# A nanobody against a ribosomal subunit interface protein

Our target is the ribosomal subunit interface protein from Echinimonadaceae.

Target sequence: MNIEITCKTMPVTPSIREHISYAFSKLERLDVQLINPRVVIEKDGNDIMVEARILTPGNEIFAKANHENFQTATNRLVDKLKQQVIRHRGKQTTARTQAA

Starting nanobody, numbered sequentially along the chain: QVQLAESGGGLVQPGGSLRLSCSASGGIAGILYVGWYRQAPGKQRELVASIDVLKPNGTNYADSVKGRFTISRDNVEKRVYLEMNNLKPEDTAVYYCNAKDVGGEYWGQGTQVTVSS

This is the structural model for those sequences.
Amino acid sequence: MNIEITCKTMPVTPSIREHISYAFSKLERLDVQLINPRVVIEKDGNDIMVEARILTPGNEIFAKANHENFQTATNRLVDKLKQQVIRHRGKQTTARTQAA
Amino acid sequence: QVQLAESGGGLVQPGGSLRLSCSASGGIAGILYVGWYRQAPGKQRELVASIDVLKPNGTNYADSVKGRFTISRDNVEKRVYLEMNNLKPEDTAVYYCNAKDVGGEYWGQGTQVTVSS
Repeated sequence: MNIEITCKTMPVTPSIREHISYAFSKLERLDVQLINPRVVIEKDGNDIMVEARILTPGNEIFAKANHENFQTATNRLVDKLKQQVIRHRGKQTTARTQAA
Repeated sequence: QVQLAESGGGLVQPGGSLRLSCSASGGIAGILYVGWYRQAPGKQRELVASIDVLKPNGTNYADSVKGRFTISRDNVEKRVYLEMNNLKPEDTAVYYCNAKDVGGEYWGQGTQVTVSS
């Protein structure tokens, strides 16, 4: 998955890219097309804030998460995105079944 | 405003041991890198040991200290340590703590380590 990652205050390192790519791979297992994923990382007081926007066919999903620990913030972000993907897929499956 | 503070430096005989500690005050968020550097008089600052927090094998040592020094960190108390064993006169330097988070890079004021008879 090719993810655009930005941070205002530091260069995005290979370690950051690898960590985010691994976490987002969990979304790929949901069999949904993920288009132009974008991640923003910034410091928010004593927390790190991570934010993502992803296009899906006919929709856009967005989430953000805060935590003092980078891995925890990233995991929370992915969990929120995962729930949106699951909810959207459930609606599409229900609508298709009802129309048929 | 992140501030780093080193402690544990001092005078020790050759073959002795010291344990340096580094603590942070202010807001560190999402630690990505911690390290110890040293600078001897008339020399450039050099890396002693470091941890890239996101890499599974992210610990690195200068060749001159391998097998004698150990870097570690405590995520709960947000401290970094450098355990120095079998100290040699050439280890004499000011030792600096370094950390990087998402907001930037931070340095301590340094602690003097002197290895002398």

Every structure and effect here comes from comparing computer predictions, and none is measured.

## The three binding loops

Our first trial is G27T/L32F/G103P, and due to these changes the predicted interaction is badly undermined. In the parent sequence, G27 in CDR1 makes a backbone hydrogen bond to target K43, while L32 rests against target M10, I16 and F70. G103 in CDR3 only grazes the target. Replacing glycines restricts a loop, and phenylalanine needs more room than leucine, so either could matter. The model cannot place this variant reliably, and we keep the start.

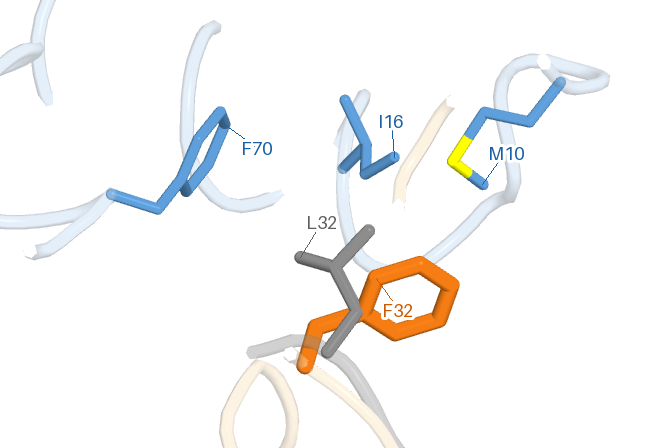
Binder L32F, laid onto the earlier pose by target M10, I16 and F70, with the old side chain gray, the new one orange and target residues blue. Here and below, any dashes link polar atoms that lie close in one sampled model; some don't hold up in repeat predictions, and the text doesn't count them.

If D52W/L54I/V102T is tested, it is expected to come out far behind the parent sequence. In CDR2, D52 hydrogen-bonds to target S15, and L54 nestles among target S15, I16, H19, F70 and Q71. In CDR3, V102 lies against target I41 and I48, where threonine would bring a hydroxyl to a greasy surface. With no trustworthy pose, we cannot say which change hurts.

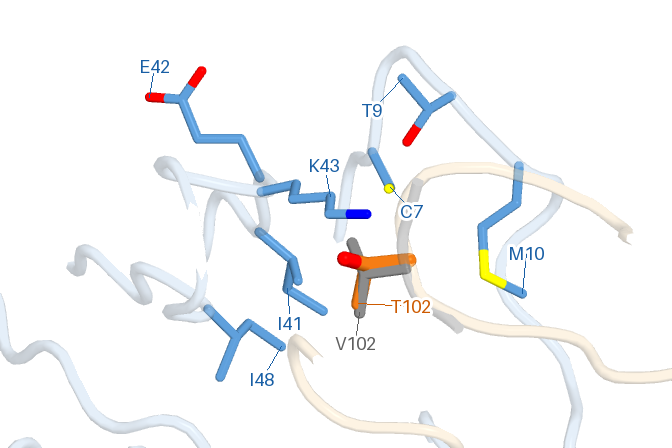
Binder V102T, laid onto the earlier pose near target T9, I41 and I48.

Here is the call for G30E/G103D/Y106W: predicted binding is sharply down. Binder G30 pairs backbone to backbone with target E68, and Y106 hydrogen-bonds to target K43. No dependable pose emerges, but a glutamate beside E68 plausibly brings repulsion, and tryptophan lacks tyrosine's hydroxyl.

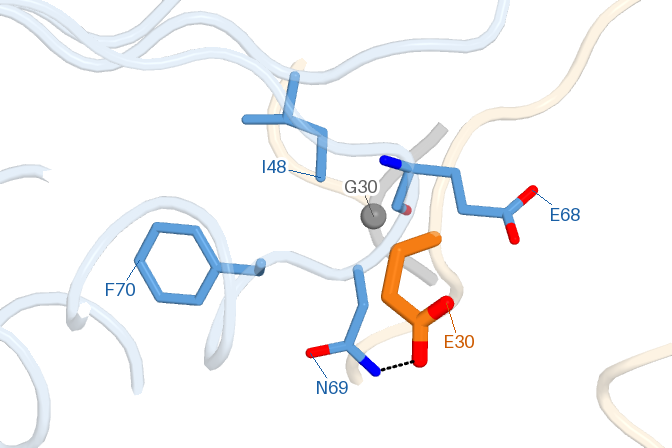
Binder G30E near target I48, E68 and F70.

Due to G27Q/G103Q, the modelled interaction is greatly weakened, and the pose is uncertain. Both binder glycines lie near target K43, though G103 hardly engages it. Perhaps these loops need glycine's flexibility or small size at one or both positions.

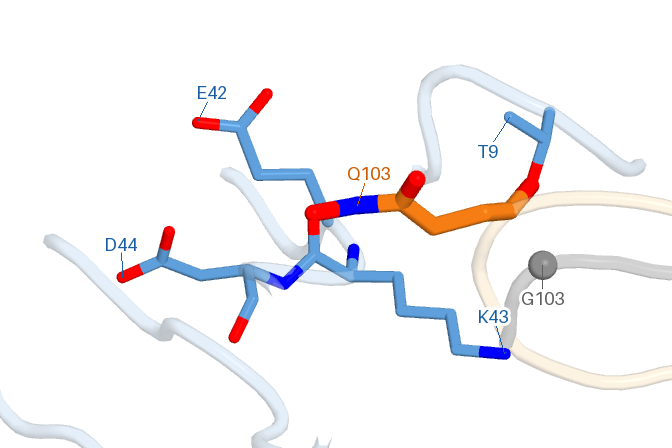
Binder G103Q near target T9, E42 and K43.

## The target's helix and strands

If K55R/V102I is tested, it is predicted to come out ahead of the parent sequence. Binder K55 only brushes target S15, whereas arginine lies against it and forms a salt bridge with E18 on the same helix. Isoleucine at 102 keeps valine's backbone hydrogen bond to target T9 and its packing on I41 and I48, and adds C7 and E42. Its extra carbon seems to fill this largely hydrophobic site better. Binder Y106 loses its bond to target K43, but we carry both changes forward, and either may deserve the credit.

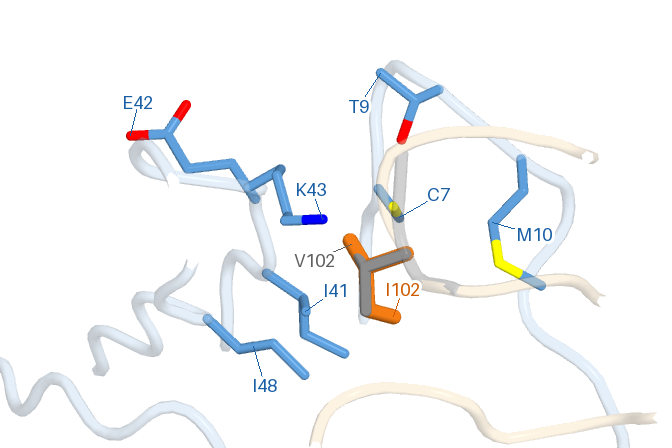
Binder V102I among target C7, T9, I41, E42 and I48.

Here is the call for L32T/L54G/I102E: computed binding is far lower. Think about what goes missing. Both binder leucines cover target I16 and F70, and I102 covers target C7, I41 and I48. Shrinking the first two and charging the third probably strips away much of the hydrophobic contact, though the model gives no reliable pose to check.

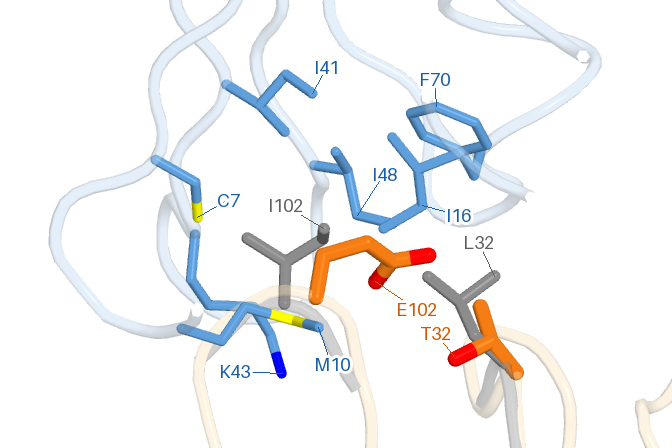
Binder I102E and L32T, laid onto the earlier pose near target I16, I41, I48 and F70.

Due to G30Q/L54N, the predicted interaction is severely undermined, with no convincing placement. Asparagine is about leucine's size, but its polar amide is likely a poor partner for target I16 and F70. Glutamine may also disturb the backbone pairing of binder position 30 with target E68.

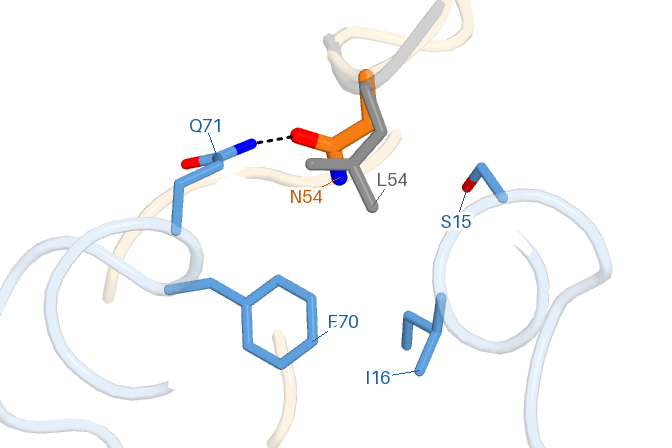
Binder L54N near target S15, I16, F70 and Q71.

## Around target K43, E68 and F70

If A29N/D101V is tested, it is expected to fall far behind the parent sequence. Binder A29 currently touches target E68, and D101 forms a salt bridge with target K43. Valine cannot make that bridge, and asparagine puts a polar group into a packing position. The pose is too uncertain to separate these effects.

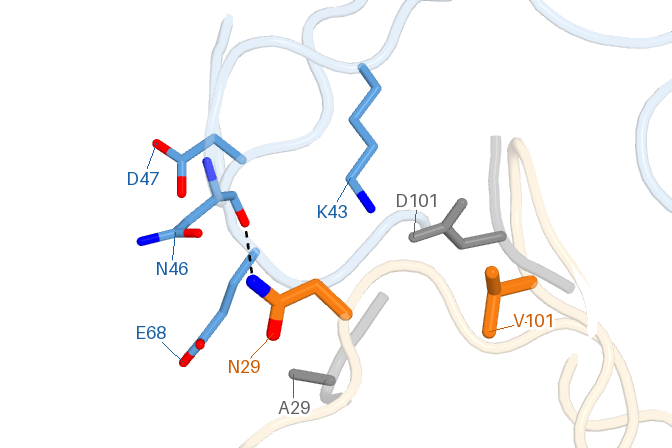
Binder A29N and D101V near target K43, N46, D47 and E68.

Here is the call for D52N/L54F/R55K: predicted binding is steeply down. These CDR2 changes neutralize the partner of target S15, put a ring against target I16 and F70, and remove the arginine that reaches target E18. The starting design docks with K55, so I suspect the other two changes more, but there is no credible pose to confirm that.

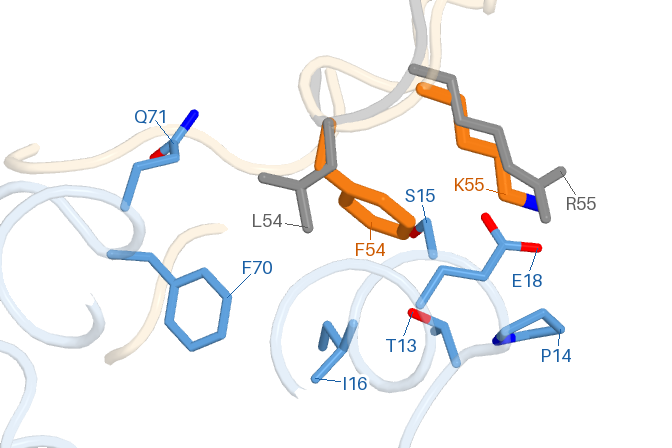
Binder L54F and R55K, laid onto the earlier pose near target S15, I16, E18 and F70.

Due to G27S/L32E/L54T, the modelled interaction is heavily impaired, and the binder finds no clear placement. By now G27 merely skims target N46. The likelier trouble is at target I16 and F70, where two binder leucines give way to an acid and a small polar residue.

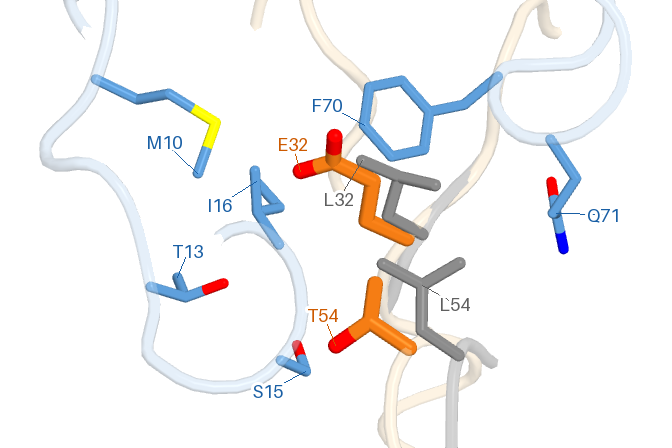
Binder L54T and L32E, laid onto the earlier pose near target M10, I16 and F70.

If G30S/D101R/G103A is tested, it is predicted to trail the parent sequence by a wide margin. Arginine at binder 101 would turn the attraction to target K43 into repulsion. Two glycines also go, including the one paired with target E68. Without a dependable structure, these remain possible explanations.

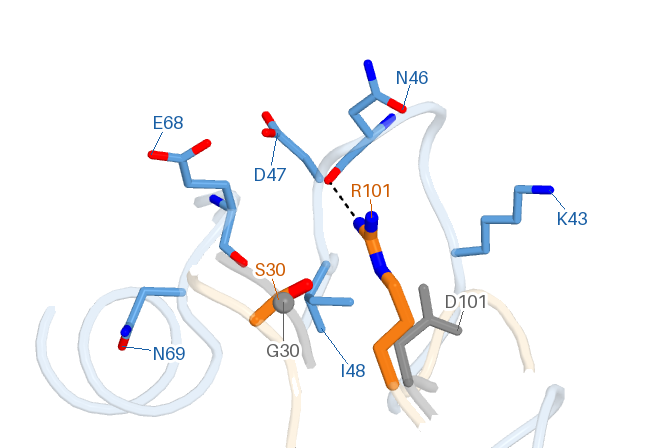
Binder G30S and D101R near target K43, N46 and E68.

## The edges of the interface

Here is the call for I31L/Y33G/K100M: predicted binding is about flat. None of these binder residues has a steady target contact beforehand, and positions 31 and 33 gain none. M100 settles against target M10, but binder G30 loses its backbone bond to target E68. The gain and loss may cancel, and we keep the parent sequence.

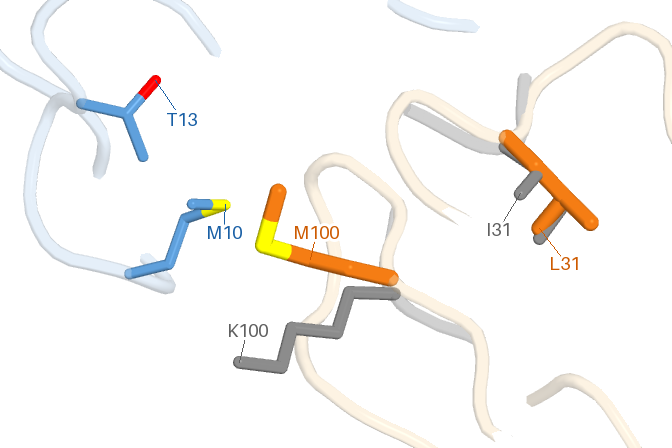
Binder K100M and I31L with target M10 and T13.

Due to A29L/D101G, the predicted interaction is reinforced. Where binder A29 reaches only target E68, leucine spreads across K43, N46, D47, I48 and E68. Even charged residues have carbon atoms for a leucine to lean on. G101 gives up the salt bridge to target K43 and barely meets M10, so that bridge is dispensable in this pairing. Broader packing may outweigh it, or glycine may ease the loop. Both changes go forward.

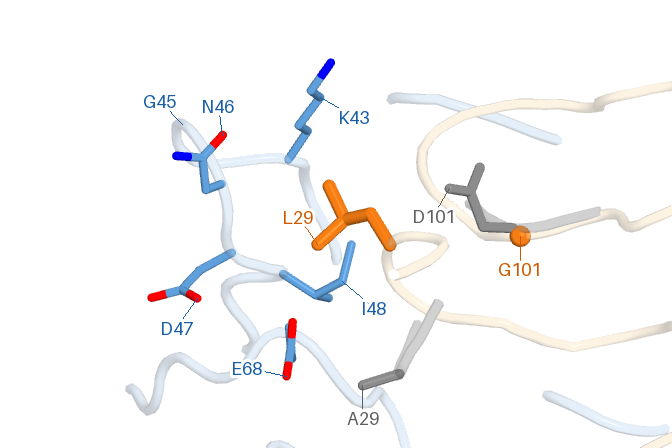
Binder A29L and D101G near target K43, N46, D47, I48 and E68, with the old binder laid onto the new pose.

If Y33S/V53F/N57G is tested, it is expected to finish ahead of the parent sequence. Binder V53 scarcely reaches target Q71, while F53 makes a backbone hydrogen bond to it. Notice that the ring does not supply this bond, so a shift in CDR2 may be responsible. Positions 33 and 57 make no steady target contact before or after, though they could affect loop shape. We adopt all three.

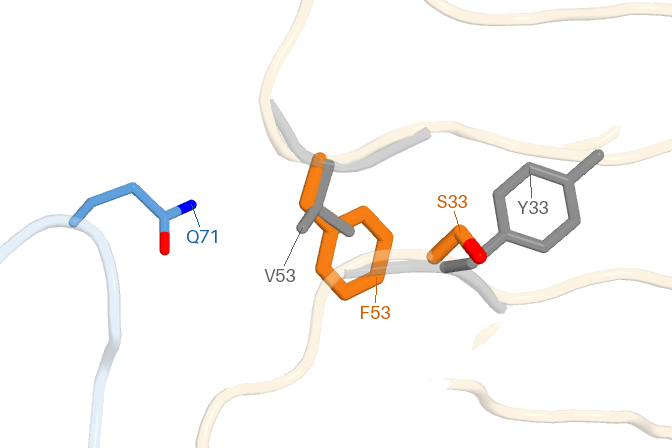
Binder V53F and Y33S with target Q71.

## The contacts along CDR1 and CDR2

Here is the call for G30S/F53L: predicted binding is markedly down. Binder S30 keeps the backbone pairing with target E68, adds another hydrogen bond to that backbone and touches target I48. But its neighbor L29 loses target K43, D47 and I48, and L53 loses the bond to target Q71. Serine may displace CDR1, though the two changes cannot be separated. New contacts at one position can come with losses next door.

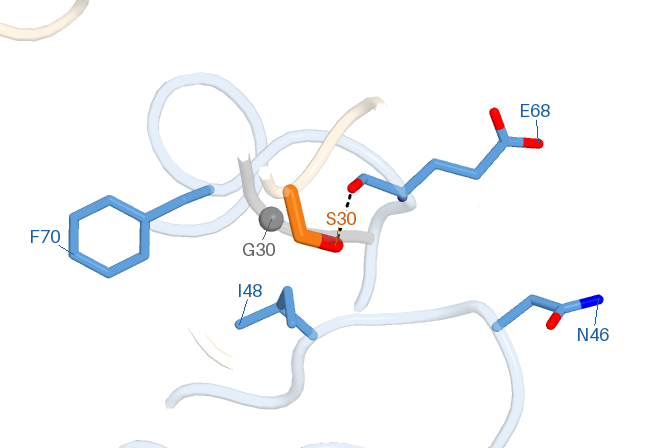
Binder G30S near target N46, I48, E68 and F70.

Due to I31Y/D52E/L54Y, the computed interaction is strongly undermined, leaving no reliable pose. Binder I31 has no steady target contact to lose. Glutamate may be too long to preserve D52's bond to target S15, and tyrosine may crowd L54's site among target I16, H19 and F70.

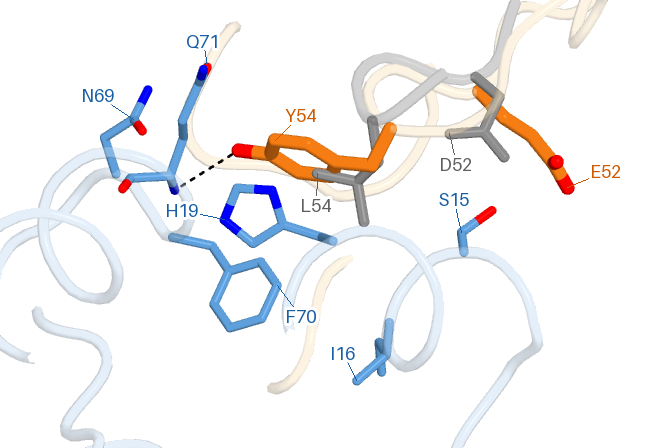
Binder L54Y and D52E near target S15, I16, H19 and F70.

## What this target wants

The best design carries A29L/Y33S/V53F/K55R/N57G/D101G/V102I. It is predicted to bind far better than the start, with a confidently modelled interface.

Final nanobody: QVQLAESGGGLVQPGGSLRLSCSASGGILGILSVGWYRQAPGKQRELVASIDFLRPGGTNYADSVKGRFTISRDNVEKRVYLEMNNLKPEDTAVYYCNAKGIGGEYWGQGTQVTVSS

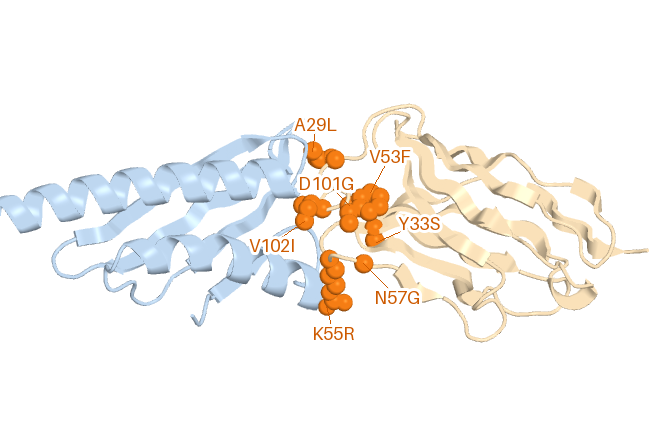
The whole final complex, with the target pale blue, the binder pale orange and side chains that differ from the start as orange spheres.

The predictions favor aliphatic side chains at four binder positions. L29 covers the target around K43 and I48, L32 meets M10 and I16, L54 sits among I16, H19 and F70, and I102 rests on C7, I41 and I48.

Around them, the predictions favor a short acid at binder 52 for target S15 and arginine at 55 for target E18. Backbone hydrogen bonds complete the interface: binder G30 to target E68, F53 to target Q71, and I102 to target T9. Glycine is acceptable at binder 101 alongside L29, and position 33 tolerates small residues.

As for what to avoid, every variant replacing binder G27, G30, L32, D52, L54 or G103 fares far worse in prediction, as do those with a polar residue at 102. These changes always come in groups, so no single one is proven harmful. Still, the predictions favor keeping those glycines and D52, and keeping charges, polar groups and bulky rings out of the sites that L32 and L54 fill.